# Designing a minibinder against a Corynebacterium regulator

A methionine sits midway along a helical stretch of the target, a putative transcriptional regulator from Corynebacterium. Hydrophobic and charged neighbors, together with a second helix, make up the rest of the site. The starting minibinder has 94 residues, forming two helices and an acidic tail.

Target sequence: MATTTVTTVTTGPSRAQSSAGESSVLLREALGMALRTFRADQSMTLRELAEIARVSPGYISELERGRKEVSSELLAAICHALGVSVSDVLFDAAARVAMPSIQDELAATTPAAAE

Starting binder: SPLLKKYKKWLRYSVSTFLSILASFLEAKANGDASLIKAIKKEFKIVMKKYKKTRKKFEKAFRKADGGDDDDDDDDDDDDDDDDDDDDDDDDDD

Predicted complex (target, then binder):
């Protein structure tokens, strides 16, 4: 069952699949790893970061483990507290997502077409 | 910090390298050049392995700079079984 939304015409029945395809690194996981790296570089504890960002230390811990989504407002607050740009964090996260995706694309292409 | 500057520079270099490889791959695929496709896949495997090792080295360095414990990526051990065909440099006389 899948949902496909046609932008110009909306006439089909619902075809959505709820599966998101969890075979690659999720964005929330990549963001968490990036945030952990920048926090470790600043030698800032979870409690210090949580206090500045106005969340619990457990919430920061879950973000870093990739178990919680982060809103754009909270991400901005966290980056401000760490003294790093959102752009640097997003670039790190994008690299973590992109490398496995490139690997999968190359692996999916067989050279048999050139026979 | 100096560690972070190195990390960010390495990361940007790595992304540029992967994008260049991807661009060459897409071109080889569009041309139907199977020999080049195979060569690019082999190059990518090497670059990806080096990228993963270097990333682990940076992550360990960040934890050490934080005064922290090592982060246990060793506990999984390498699941690198030996390659099959070790490099047969047969100029060994042993």
């Amino acid at each position: 069952m899948a949902t496909t939304t046609v932008t110009t015409v909306t006439t089909g029945p619902s075809r959505a699949q709820s599966s998101a395809g969890e075979s690659s690194v999720l964005l929330r996981e990549a963001l968490g790893m990036a945030l952990r790296t920048f926090r470790a570089d600043q030698s800032m504890t979870l409690r210090e970061l949580a206090e500045i960002a106005r969340v619990s230390p457990g919430y920061i811990s879950e973000l870093e483990r990739g178990r919680k989504e982060v809103s754009s407002e909270l991400l901005a607050a966290i980056c401000h507290a760490l003294g790093v740009s959102v752009s640097d964090v997003l670039f790190d996260a994008a690299a973590r997502v992109a490398m496995p995706s490139i690997q999968d694309e190359l692996a999916a292409t067989t050279p048999a077409a050139a026979e | 910090s100096p560690l972070l500057k190195k990390y960010k520079k390495w990361l940007r270099y790595s992304v540029s390298t992967f994008l260049s490889i991807l661009a060459s791959f897409l071109e080889a695929k569009a041309n139907g050049d199977a020999s080049l496709i195979k060569a690019i896949k082999k190059e990518f495997k090497i670059v990806m392995k080096k990228y993963k090792k270097t990333r682990k080295k940076f992550e360990k360095a960040f934890r050490k700079a934080d005064g922290g414990d090592d982060d246990d990526d060793d506990d999984d051990d390498d699941d690198d079984d030996d390659d099959d065909d070790d490099d047969d440099d047969d100029d060994d006389d042993d």

All structures and outcomes here are computed, and none has been tested experimentally. Each design mutates the current lead, the best binder so far, and is compared with it.

## Design 1

What follows from Phe25 to Tyr and Phe44 to Leu, one on each binder helix?

Result: Predicted binding is reduced. Position 25 loses target Thr109 and position 44 loses target Ile102 and Gln103, leaving both on target Leu106 alone. The binder also shifts its pose. Thinner packing is a likely cause, though the two effects cannot be separated.

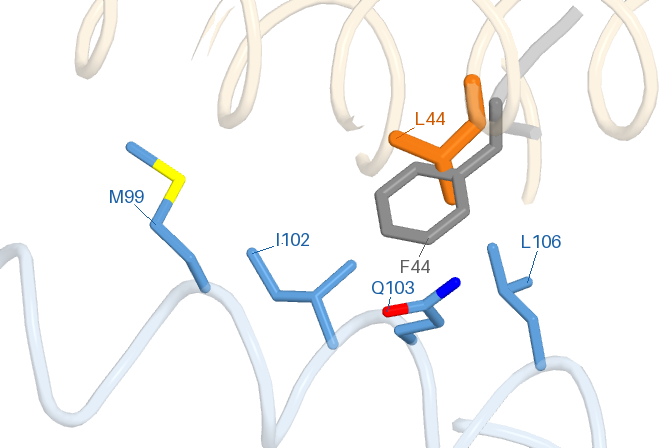
Phe44 to Leu, with the old side chain gray, the new one orange, and target Met99, Ile102, Gln103 and Leu106 blue. Throughout, dashed lines are the polar contacts of just the one model drawn; the description keeps to bonds found in a majority of the models.

## Design 2

How does Lys41 to Phe, on the binder's second helix, fare?

Result: It reduces predicted binding. The lysine hydrogen-bonds to the backbone of target Leu106 and Thr109, which a phenyl ring cannot do. The mutant has no reliable pose, so the cause remains uncertain.

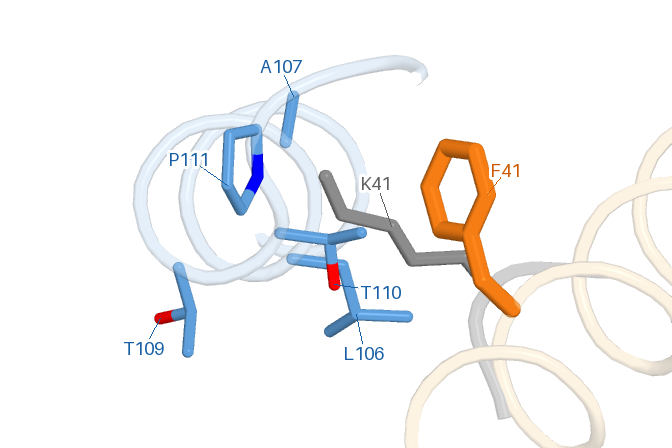
Lys41 to Phe near target Leu106 and Thr109.

## Design 3

What does Ala65 to Lys do at the end of the second helix?

Result: Predicted binding is improved, and this becomes the current lead. Alanine only grazes target Ser43. Lysine packs against target Asp41, forms a salt bridge with it and hydrogen-bonds to its backbone. Its length and positive charge appear to suit this acidic spot.

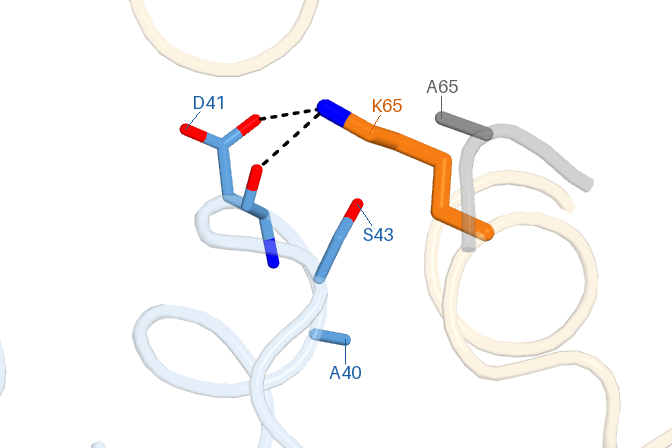
Ala65 to Lys beside target Ala40, Asp41 and Ser43.

## Design 4

What about Leu3 to Lys, at the start of the first helix?

Result: Predicted binding is reduced. Both side chains merely brush target Asp41, so the added charge finds no salt bridge. Far away, binder Leu22 loses target Ile102, a change the local contacts do not explain.

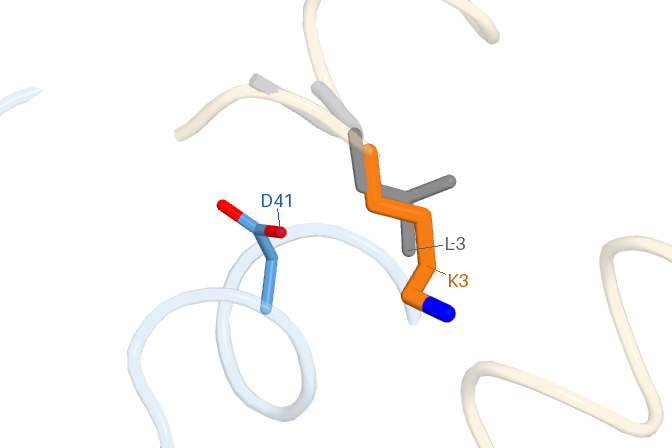
Leu3 to Lys near target Asp41.

## Design 5

How do Leu11 to Val and Arg55 to His, on opposite binder helices, affect the complex?

Result: Together they reduce predicted binding. Valine keeps target Phe91 and Asp92 but loses Ala95. Histidine replaces a like-charge encounter with target Arg96 by a hydrogen bond. Some packing appears elsewhere, while binder Asp66 loses its salt bridge to target Arg39. The shorter side chain at 11 may outweigh the gains, but it is not tested alone.

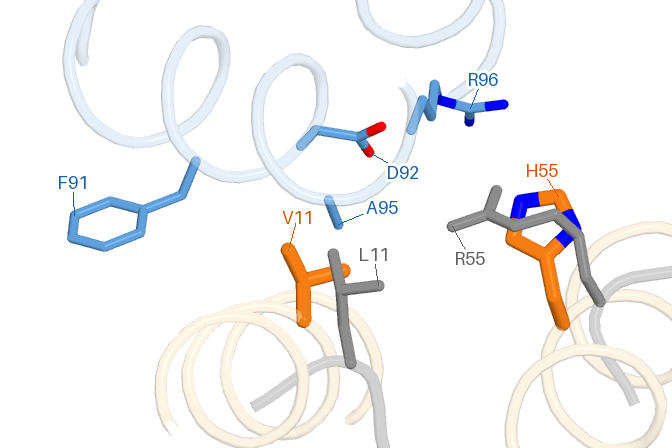
Leu11 to Val and Arg55 to His with target Phe91, Asp92, Ala95 and Arg96.

## Design 6

What happens with Leu4 to Arg, early in the first helix?

Result: Predicted binding is reduced. Arginine retains leucine's packing on target Phe38 and Asp41, adding a salt bridge to Asp41, packing on Val84 and hydrogen bonds to the backbone of Leu82 and Gly83. Despite other gains, binder Leu11 loses target Ala95 and binder Asp66 loses target Arg39. Accommodating the long side chain may disturb the wider fit.

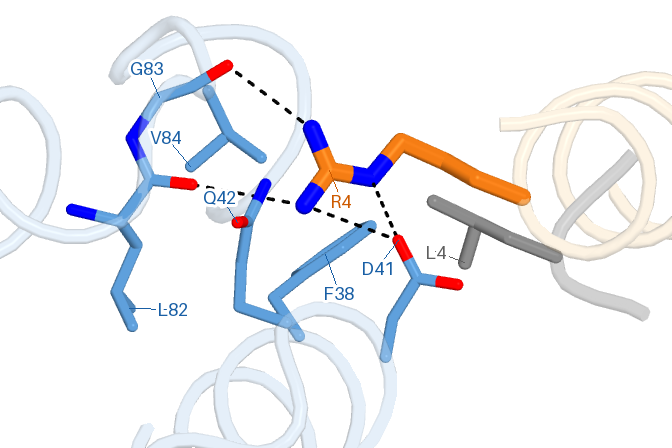
Leu4 to Arg among target Phe38, Asp41, Leu82, Gly83 and Val84.

## Design 7

How does Leu26 to Ile, in the first helix, combine with Lys65 to Met?

Result: The pair reduces predicted binding. Position 26 gives up only a faint touch on target Glu105. Methionine still packs on target Asp41 but lacks lysine's salt bridge and hydrogen bond. This fits the idea that charge matters at 65, although a contribution from Ile26 is possible.

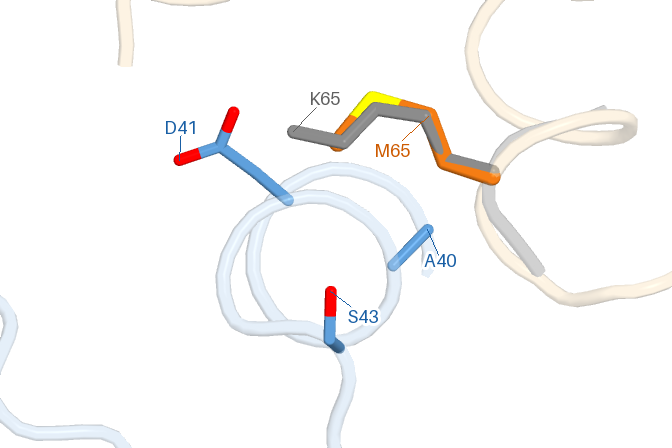
Lys65 to Met beside target Ala40, Asp41 and Ser43.

## Design 8

What comes of Leu22 to Arg in the first helix and Asp71 to Ala in the tail?

Result: Predicted binding is improved, and both mutations enter the current lead. Arginine keeps leucine's packing on target Ile102 and extends to Glu105, forming a salt bridge. Its hydrocarbon stem and charged tip suit these neighbors. Position 71 makes no lasting target contact either way, so Arg22 is the likelier contributor, though it is not isolated.

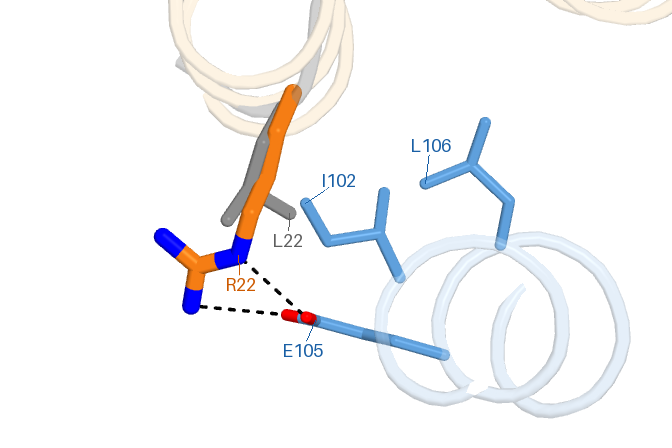
Leu22 to Arg with target Ile102, Glu105 and Leu106.

## Design 9

What is the effect of Tyr7 to Asn in the first helix and Lys41 to Gln in the second?

Result: Predicted binding is sharply reduced. Tyrosine packs on target Thr37 and Asp92 and hydrogen-bonds to Asp92 and Arg96, whereas asparagine hardly reaches the surface. Binder Lys41 is only loosely engaged in this lead, and glutamine gains packing on target Pro111 and hydrogen bonds to the backbone of Leu106 and Thr109. The lost tyrosine is therefore the more plausible cause.

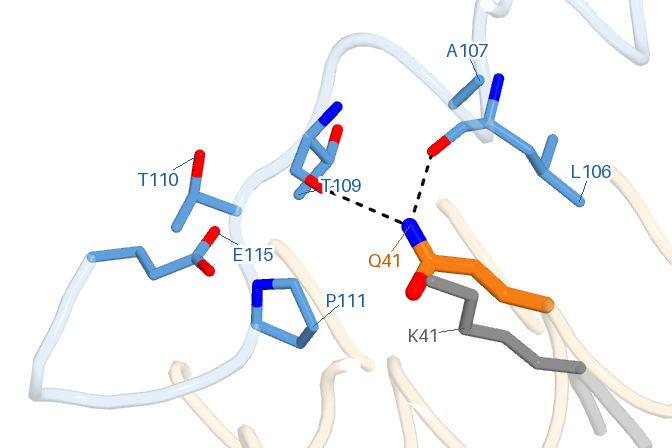
Lys41 to Gln near target Leu106, Thr109 and Pro111.

## Design 10

What does Phe18 to Tyr do in the middle of the first helix?

Result: This single hydroxyl greatly reduces predicted binding. Tyrosine keeps target Met99 and Ile102 and adds Ala98, but binder Leu11 loses target Ala95 and binder Val15 loses target Met99. A larger, more polar ring may hold the helix away from this hydrophobic patch.

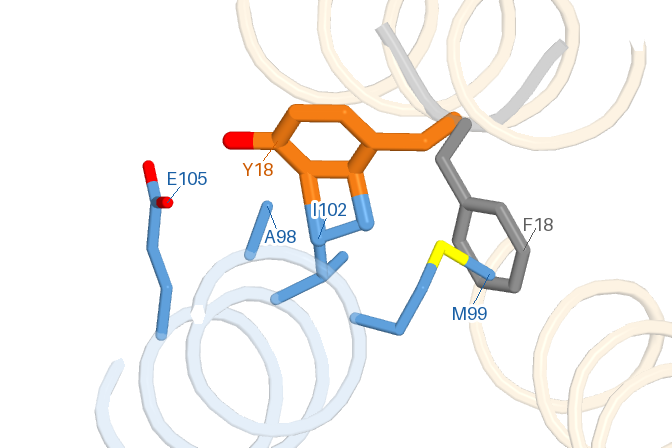
Phe18 to Tyr against target Ala98, Met99 and Ile102.

## Design 11

How do Leu19 to Met in the first helix and Asp66 to Glu in the second fare?

Result: They improve predicted binding, and the current lead takes both. Flexible methionine packs on target Ile102, which leucine only skims. Glutamate preserves aspartate's salt bridges to target Arg36 and Arg39 and its packing on Ala40. The backbone of binder Lys65 gains a hydrogen bond to target Ser43, while binder Glu59 loses its salt bridge to target Arg96. Either mutation could account for the gain.

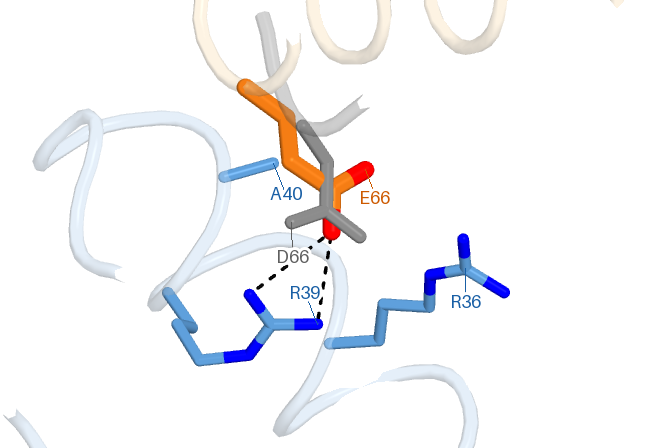
Asp66 to Glu with target Arg36, Arg39 and Ala40.

## Design 12

What follows from Lys29 to Arg, late in the first helix, and Asp75 to Glu in the tail?

Result: Predicted binding is essentially unchanged, and neither is kept. Arginine loosens lysine's packing on target Thr109, and position 75 stays unengaged. Both swaps conserve charge at the periphery, which may be why they matter little.

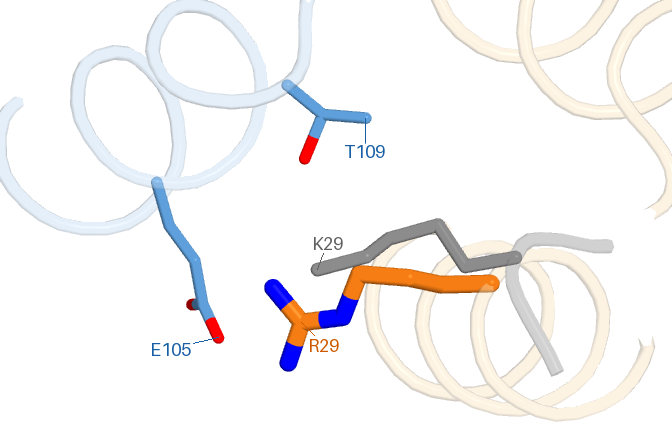
Lys29 to Arg near target Glu105 and Thr109.

## Design 13

What happens with Phe62 to Glu and Lys65 to Ser, both late in the second helix?

Result: Predicted binding is severely reduced, and no dependable pose emerges. In the lead, Phe62 packs on target Thr37 and Asp41, and Lys65 pairs with Asp41. Removing the ring and positive charge while placing an acid near that aspartate plausibly undoes this patch.

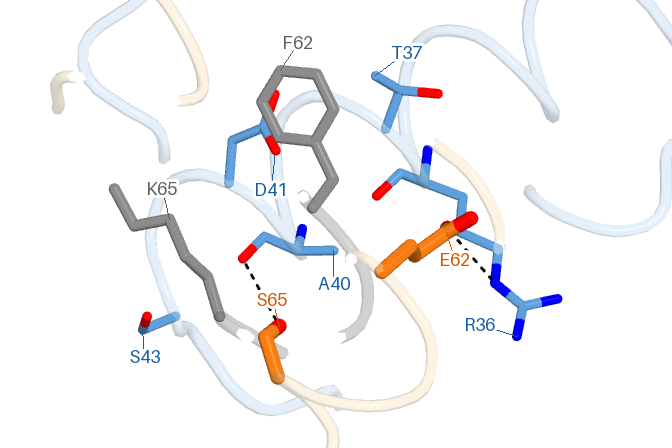
Phe62 to Glu and Lys65 to Ser near target Thr37, Asp41 and Ser43.

## Design 14

How does Leu11 to Thr affect the first helix's fit?

Result: Predicted binding is reduced. Leucine packs on target Phe91, Asp92 and Ala95, which threonine only grazes, and binder Met19 loses target Ile102. Threonine and the earlier valine are both short and branched near the backbone, suggesting that this spot needs leucine's reach.

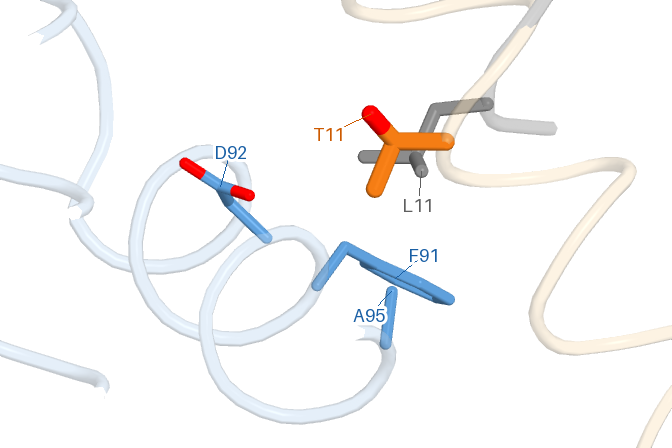
Leu11 to Thr facing target Phe91, Asp92 and Ala95.

## Design 15

What does Leu4 to Gly do?

Result: It leaves predicted binding about unchanged and is not kept. Leucine's packing on target Phe38 and Asp41 disappears, but the glycine backbone hydrogen-bonds to Asp41. Binder Lys8 now packs on target Phe38, and binder Glu59 regains target Arg96, perhaps compensating. Position 4 seems to tolerate losing its side chain better than gaining arginine.

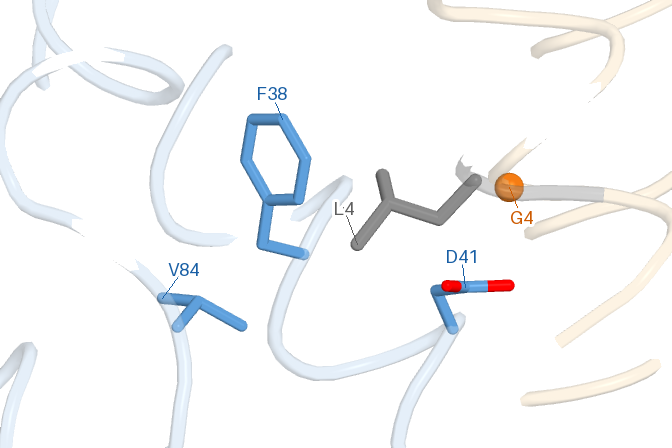
Leu4 to Gly near target Phe38, Asp41 and Val84.

## Design 16

What comes of Tyr7 to Leu and, in the tail, Asp69 to Leu?

Result: Predicted binding is greatly reduced. Leu7 scarcely meets target Thr37 and Asp92 and cannot supply tyrosine's hydrogen bonds. Binder Leu11 and Val15 both lose target Ala95, and salt bridges gained elsewhere do not make up the loss. Position 69 has no stable target contact before or after, so suspicion again falls on removing Tyr7.

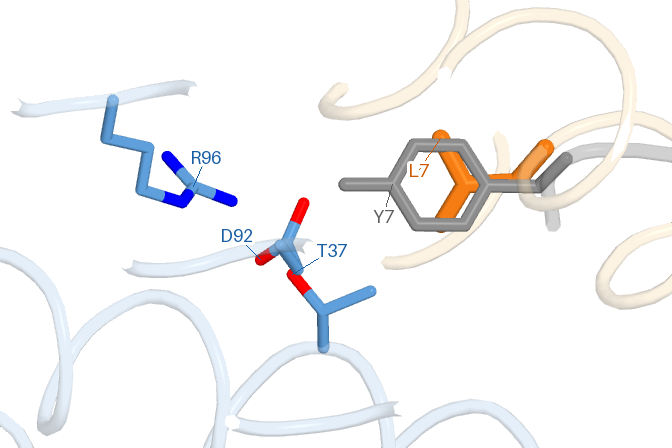
Tyr7 to Leu with target Thr37, Asp92 and Arg96.

## Design 17

How do Phe18 to Trp and, on the second helix, Tyr51 to Arg fare?

Result: The combination strongly reduces predicted binding. Both positions keep target Met99, and tryptophan adds packing on Ala98 and Ile102 and a hydrogen bond to the Ala98 backbone. However, binder Leu11, Met19 and Met48 lose target Ala95, Ile102 and Gln103, respectively. As with tyrosine, a larger ring at 18 may displace its neighbors, though Arg51 could share the blame.

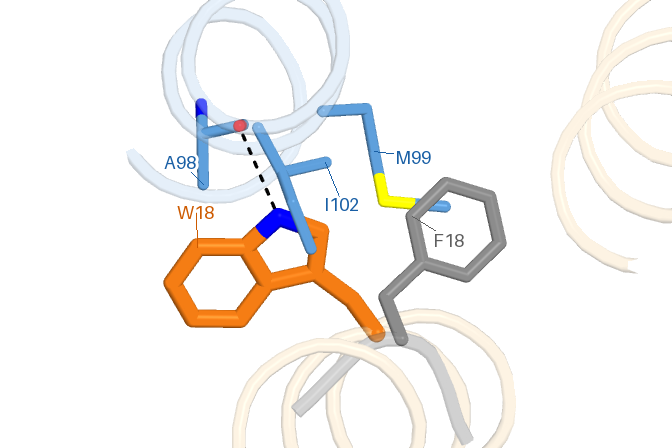
Phe18 to Trp against target Ala98, Met99 and Ile102.

## The final design

Design 11 is the best overall, with a confidently modelled interface and predicted binding far above the start. It carries Leu19 to Met, Leu22 to Arg, Ala65 to Lys, Asp66 to Glu and Asp71 to Ala.

Final binder: SPLLKKYKKWLRYSVSTFMSIRASFLEAKANGDASLIKAIKKEFKIVMKKYKKTRKKFEKAFRKKEGGDDADDDDDDDDDDDDDDDDDDDDDDD

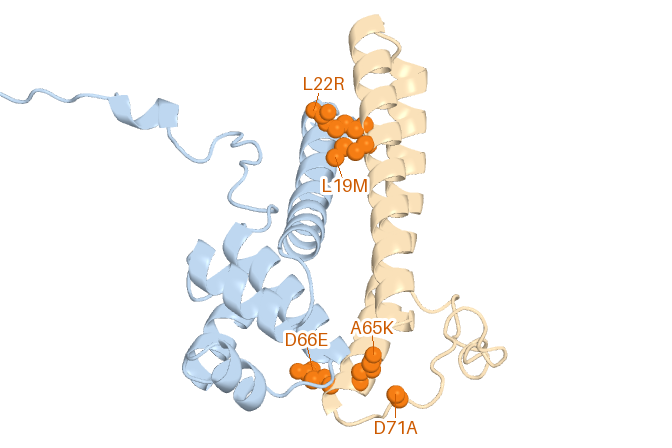
The final complex, with the target pale blue, the binder pale orange and side chains that differ from the start as orange spheres.

## What this target wants

The predictions favor closely fitted hydrophobic side chains along the target helix from Phe91 to Leu106. Binder Leu11, Val15, Phe18, Met19, Phe25, Phe44, Met48 and Tyr51 cover this strip. Binder Tyr7 offers both a ring and a hydroxyl to the polar patch around target Thr37, Asp92 and Arg96, and binder Phe62 packs nearby.

At the edges, they favor complementary charges: binder Lys65 for target Asp41, binder Arg22 for target Glu105, and an acid at binder position 66 for target Arg36 and Arg39.

They disfavor shortening binder Leu11, enlarging Phe18, or placing lysine at 3, arginine at 4 or phenylalanine at 41. Designs that replace binder Tyr7, Phe62 or Lys65 also lose predicted binding, though always with a second mutation present. Above all, avoid a new local contact that comes at the expense of packing along the rest of the helix.